Engineer: What kind of surface does this 93-residue minibinder cover on bacterial glutathione S-transferase?

Target: MKLYSLPLSPYAARVRGAIYAKKLPVEIAAPPSDWRTSTTYRALNPLVRIPVLVLDNGTSIPESGVIVDYLEETHPNPPLLPETAEERAQVRVIVSVADHYVMQEIMPLFFLLDTQDRDDSEIETSFAKLAKGLGHLDRLIDANSYATGGRLTAADIWLTPVRFTLDGLMGFSGRTTLLDDYKAVAGYAKVAQRDPALGRVWQEMTDGLAAMMKSRKA

Starting binder: SDEEDDFLNRQAAGYVIGQFAPLVDERFRRFLFPFLLAMLRGRSADDLAAILRSFGRFTPDNKRVLNAILDMRYGGDPSDPEYRQLRRVVAEQ

A model of the two together, with the target as the first chain:
Amino acid sequence: MKLYSLPLSPYAARVRGAIYAKKLPVEIAAPPSDWRTSTTYRALNPLVRIPVLVLDNGTSIPESGVIVDYLEETHPNPPLLPETAEERAQVRVIVSVADHYVMQEIMPLFFLLDTQDRDDSEIETSFAKLAKGLGHLDRLIDANSYATGGRLTAADIWLTPVRFTLDGLMGFSGRTTLLDDYKAVAGYAKVAQRDPALGRVWQEMTDGLAAMMKSRKA
Amino acid sequence: SDEEDDFLNRQAAGYVIGQFAPLVDERFRRFLFPFLLAMLRGRSADDLAAILRSFGRFTPDNKRVLNAILDMRYGGDPSDPEYRQLRRVVAEQ
């Protein structure tokens, strides 16, 4: 199996987290440099997005959540979901909140804040929505530990890239105190970096930033 | 321009700014982000020089941040003519 991935992509980071947690022998590769316009790459992935998992039979699976579910179903050990239905629901609630209430509110802010002084009301509304999502997430996750249940789950797979991306937003916005009221969310950066699988994801995202900054010669 | 490329570039620029947060005030941050975006999008040294000149005067802290960013981009290579050009513009402002 082969995963097309960009190190800094928070969506590709989810799949790499699952791969490392399960110790799967998946080749992780950068897409071709022309991948957005490549007819060959478009045939592999009609959505023309990162990540995509390509199976040994040539079948391609897009969408980070779909790929993680596929890996959980085909390689169930070690599990990313706990044993009981109630515990699995708790993990899935954290995943849903991290994705829909936090990550989806982060993305627009990177674009809204880019515009010259155009709509401070829209920016403040978006930060207010993000603050609500951060409050939900902070109440749902355990402080100074894996997100729930004392071990690595799909909740941590989703939370690690979100937490990394929040550092980028704080730098971009200048809102360096954004996480001061959300202690469990703020402290999760150290938790992720301590875990062998999540910490590898965190380091690869850090290294991906450095690689993007380097000049490329003609 | 694809939205996904723009998001990754914006995310990278945000991390770079965040590494220098104590040295970056609001006015400089509003300048620094479009400068980093132009750089990440592969704009020429002449284009980047024009953006640098548009700010006006840099404080000593502004110059420290800009020089660190140029070192990240060009490997701090004093033989690179683009690096030398941009370092000169920063120093002269």

Analyst: A largely helical one, where the target's F110, F111, F164, F172, L209, M212 and M213 offer nonpolar patches alongside charged R36 and D114. Binder helix 1 makes most of the contacts, helped by helices 2 and 4. All structures and outcomes here are predictions, with no binding measurements behind them.

Engineer: The first round is R73G, in helix 4. The arginine hydrogen-bonds to the target backbone from M212 to S215. What happens?

Analyst: Predicted binding is unchanged, so the start remains the template, the best design so far, on which each round builds. Glycine only grazes this stretch, suggesting that those bonds add little.

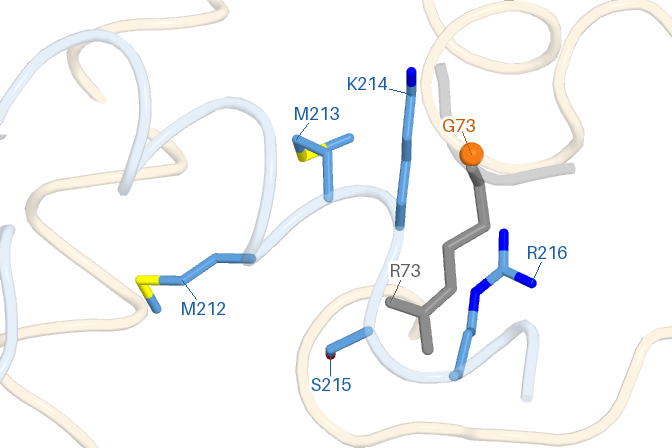
R73G beside target M212 to R216, with the old side chain gray, the new one orange and target residues blue. Throughout, dashed lines are the polar contacts of just the one model drawn; the discussion ignores those that don't recur across predictions.

Engineer: And R73E, at that same backbone contact?

Analyst: It is predicted to bind far worse. Glutamate forms a salt bridge with target R216, while binder M72 loses target M213. The contacts don't readily explain so large a penalty.

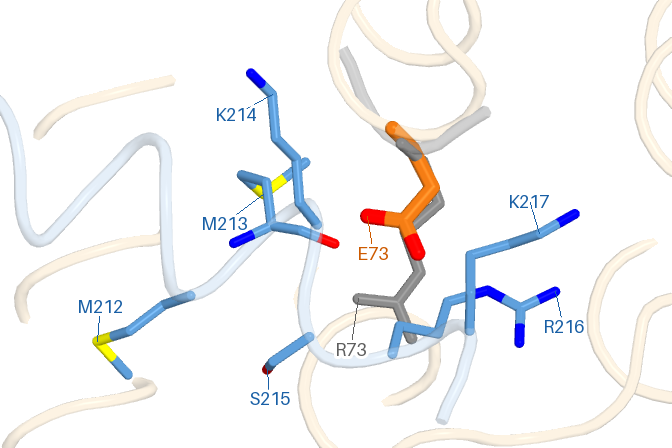
R73E beside target M212 to K217.

Engineer: Binder N9 just brushes target M212. What does N9I do?

Analyst: It is predicted to be neutral and is not kept. Isoleucine rests against M212, apparently adding too little to matter.

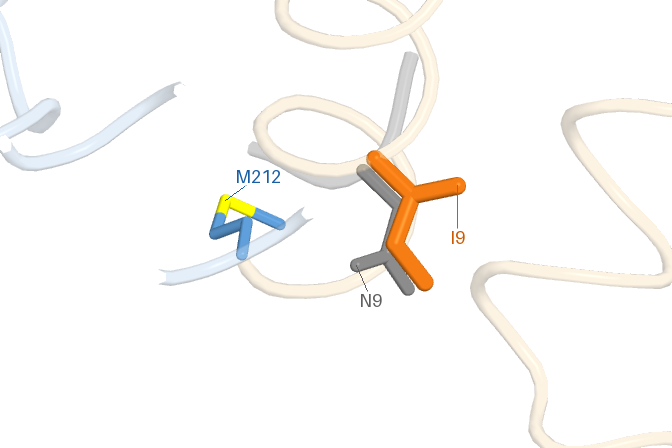
N9I beside target M212.

Engineer: What about D2E, where the aspartate forms a salt bridge with target R36?

Analyst: The modelled interface is about as good, and D2 stays. Glutamate finds no lasting partner, so this bridge seems dispensable, perhaps because binder D5 also pairs with R36.

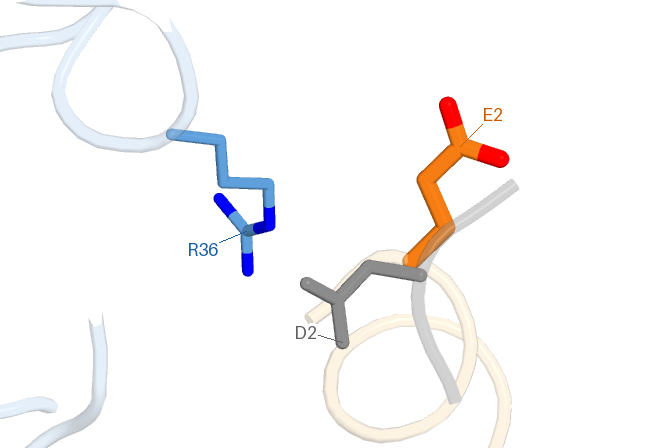
D2E beside target R36.

Engineer: Q11L replaces a glutamine that touches target L8 and hydrogen-bonds to target T165. How does it fare?

Analyst: The modelled interface improves, and this becomes the template. Leucine lies against both residues, and binder A12 gains target L209. Nonpolar contact is probably worth more here than the hydrogen bond, since burying an amide means stripping away its water.

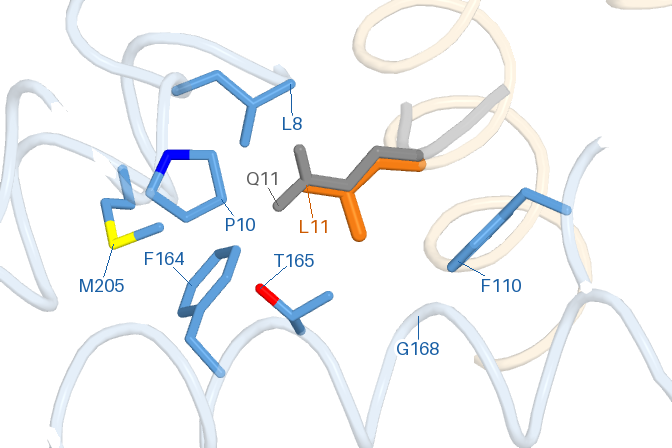
Q11L among target L8, P10, F110, F164 and T165.

Engineer: Take L8D/R10H. Binder L8 touches the target's L8 and S9. R10 lies against target F110 and F111, bonds to the F110 backbone and forms a salt bridge with D114.

Analyst: The pair is predicted to be deleterious. Aspartate touches target L8 and M212. Histidine keeps the aromatic neighbours, adds target F172 and hydrogen-bonds to D114, but lacks arginine's bridge and backbone bond. Either those losses or a charge among nonpolar groups could be responsible.

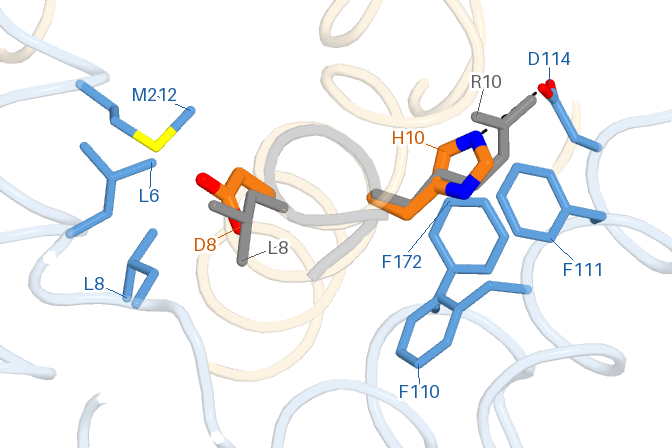
L8D/R10H among target L8, F110, F111, D114, F172 and M212.

Engineer: In helix 2, R29 bonds to the backbone of target F172 and S173, close to the like-charged R118. What comes of R29S?

Analyst: Predicted binding is reduced. Serine makes no stable contact and is probably too short to reach. Arginine's backbone bonds seem to outweigh any repulsion.

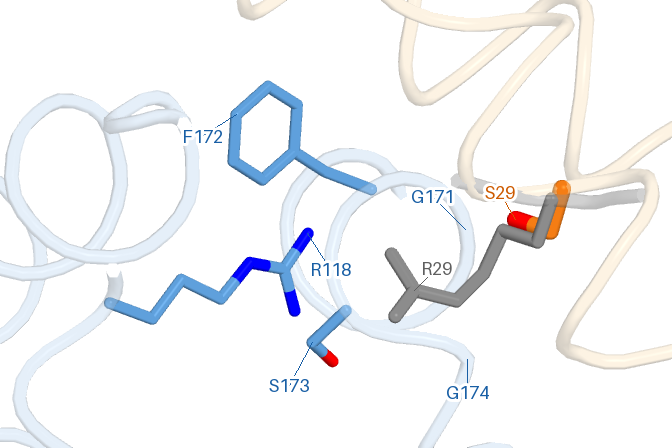
R29S near target R118 and G171 to G174.

Engineer: Binder F7 sits among target P10, M103, M107, F110 and F111. How about F7Y?

Analyst: That is computed to be unfavorable. Tyrosine keeps these neighbours except M103, and binder D6 loses F111. The added hydroxyl plausibly fits poorly in such a greasy pocket.

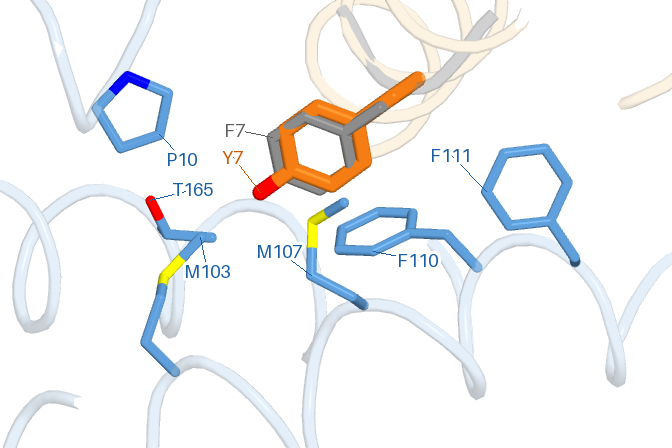
F7Y among target P10, M103, M107, F110 and F111.

Engineer: And D6L, where the aspartate leans on target F111?

Analyst: Predicted binding is unchanged, as is the template. Leucine touches the same ring, so this contact seems not to need a hydrophobic side chain.

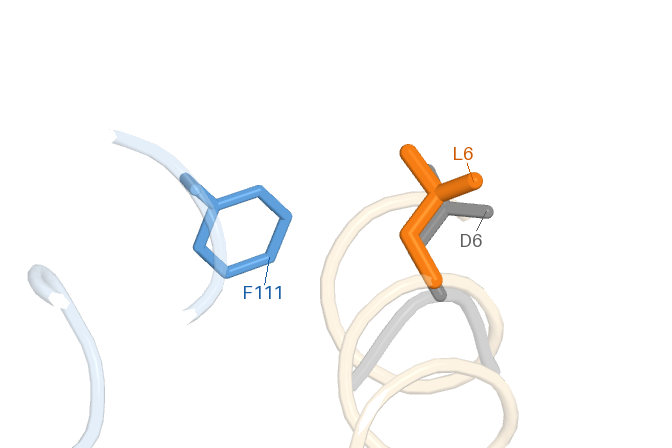
D6L beside target F111.

Engineer: E3D/E4I changes two glutamates. E3 skims target F111, and E4 skims target S9, W35, R49 and I50.

Analyst: Together they are predicted to be neutral, and neither is kept. Aspartate still only skims F111, while isoleucine meets target Y11. Both positions look peripheral.

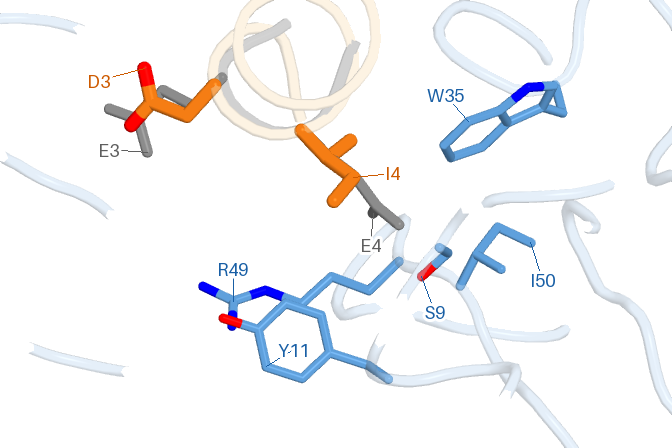
E3D/E4I near target S9, Y11, W35, R49 and I50.

Engineer: Binder Y15 contacts target F164, D167, G168 and L209, with a hydrogen bond to the F164 backbone. What does Y15L give?

Analyst: It is predicted to bind better and joins Q11L in the template. Leucine keeps those neighbours without the bond. Nearby, binder L11 gains target P10 and binder V16 gains L209, though some other contacts lapse. A smaller side chain may let the helix settle more snugly.

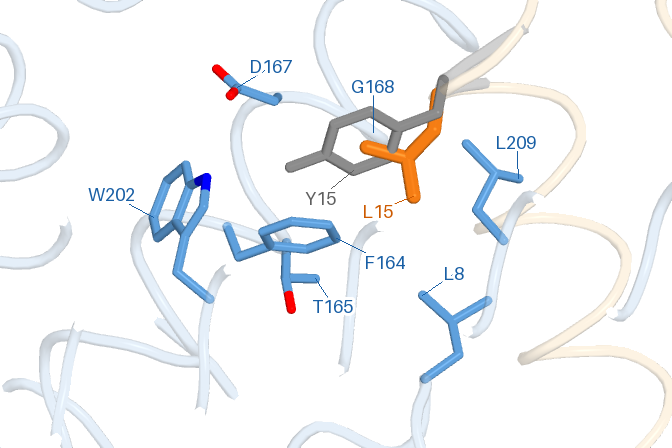
Y15L among target F164, D167, G168 and L209.

Engineer: R73 now bonds to the backbone of target M212, M213 and S215 and rests on R216. What about R73W?

Analyst: The modelled interface deteriorates. Tryptophan lies along target M213 to S215 with main-chain hydrogen bonds, but binder M72 loses M213 and binder V16 loses L209. The bulky ring may disturb the surrounding packing.

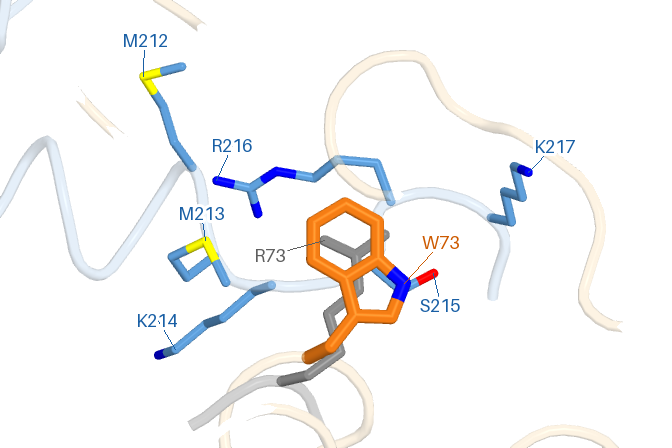
R73W beside target M212 to K217.

Engineer: Consider D6E/F33I. D6 touches target F111, while F33, in helix 2, touches target D114 and F172.

Analyst: Predicted binding is improved, and both substitutions enter the template. Glutamate keeps F111, and isoleucine keeps F172 but leaves D114. Binder A13 gains F172, and binder E3 gains F111. Removing the ring may ease crowding, but neither substitution appears alone, so the credit belongs to the pair.

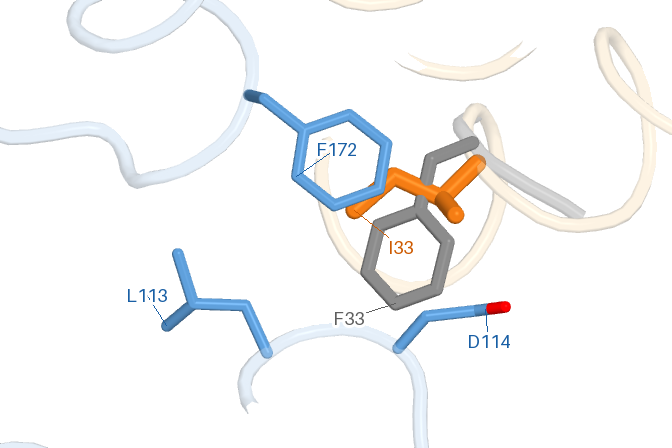
F33I beside target L113, D114 and F172.

Engineer: In this template, R73 bonds to the target's M213 backbone and touches R216. What does R73H do?

Analyst: It is predicted to be neutral, so arginine stays. Histidine bonds to the backbone of target M213 and S215. Both tolerated replacements preserve binder M72 against M213, and both deleterious ones lose it, hinting that this contact matters more than arginine itself.

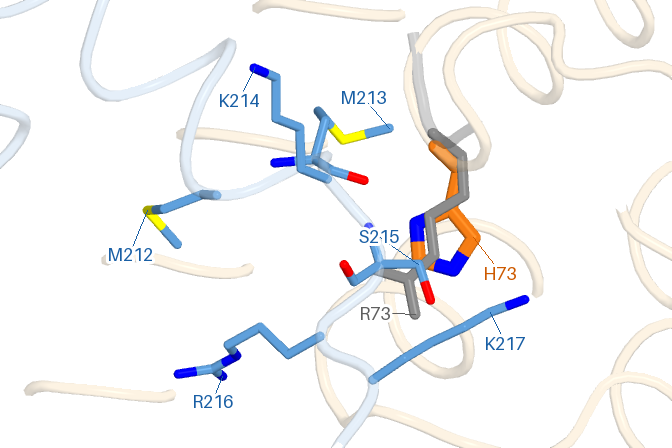
R73H beside target M212 to K217.

Engineer: And F7M, in the pocket of target P10, M103, M107, F110 and F111?

Analyst: Predicted binding is about the same, and F7 remains. Methionine holds only M107 and F111, while binder D80 and E82 gain salt bridges to target R216. A flexible nonpolar chain may suffice, or the distant bridges may compensate.

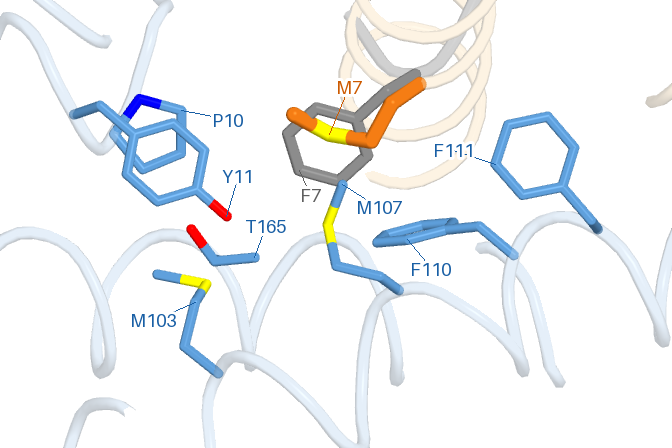
F7M among target P10, M103, M107, F110 and F111.

Engineer: L11 now touches target L8, P10, F110 and T165. How does L11Y compare?

Analyst: The modelled interface holds level, and leucine stays. Tyrosine trades target P10 for F164 and hydrogen-bonds to T165 and the L8 backbone. Its ring probably supplies the nonpolar surface, while its hydroxyl finds target partners, unlike at position 7.

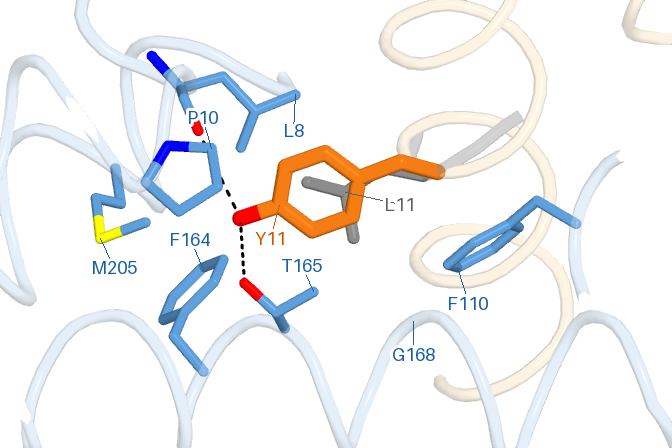
L11Y among target L8, P10, F110, F164 and T165.

Engineer: What of D80R, in a binder loop with no persistent target contact?

Analyst: It is predicted to be neutral and is not adopted. Arginine hydrogen-bonds to target S215 and touches K217. Contacts so near the target's chain end may be too mobile to contribute much.

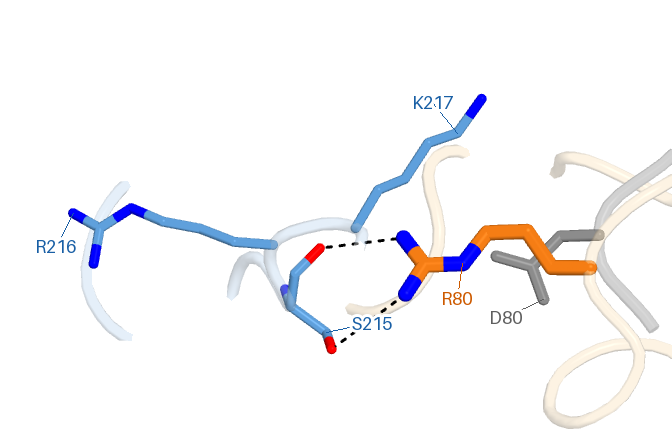
D80R beside target S215, R216 and K217.

Engineer: Which design ranks highest overall?

Analyst: The one carrying D6E/Q11L/Y15L/F33I. It is predicted to bind far better than the start, with a confidently modelled interface.

Its sequence: SDEEDEFLNRLAAGLVIGQFAPLVDERFRRFLIPFLLAMLRGRSADDLAAILRSFGRFTPDNKRVLNAILDMRYGGDPSDPEYRQLRRVVAEQ

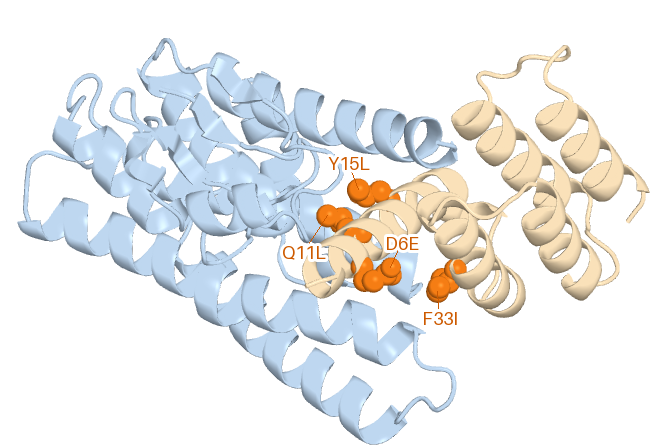
The final complex, with the target pale blue, the binder pale orange and side chains that differ from the start as orange spheres.

Engineer: So what does this target want from a binder?

Analyst: The predictions favor a nonpolar face on helix 1. That means phenylalanine or methionine at 7 against target M107 and F111, leucine or tyrosine at 11 beside target L8 and T165, and leucine over tyrosine at 15 against target F164 and L209. They also favor isoleucine at 33, on target F172, together with glutamate at 6.

Around that core, they favor arginine at 29 to reach the target backbone, and keeping binder L8 and R10, which are judged only as a pair. The substitutions at 2, 3, 4, 9 and 80 make little computed difference. The ones to avoid are F7Y, L8D/R10H, R29S, R73W and especially R73E. In these models, an extra hydrogen bond or salt bridge is a less reliable guide than well-fitted nonpolar packing.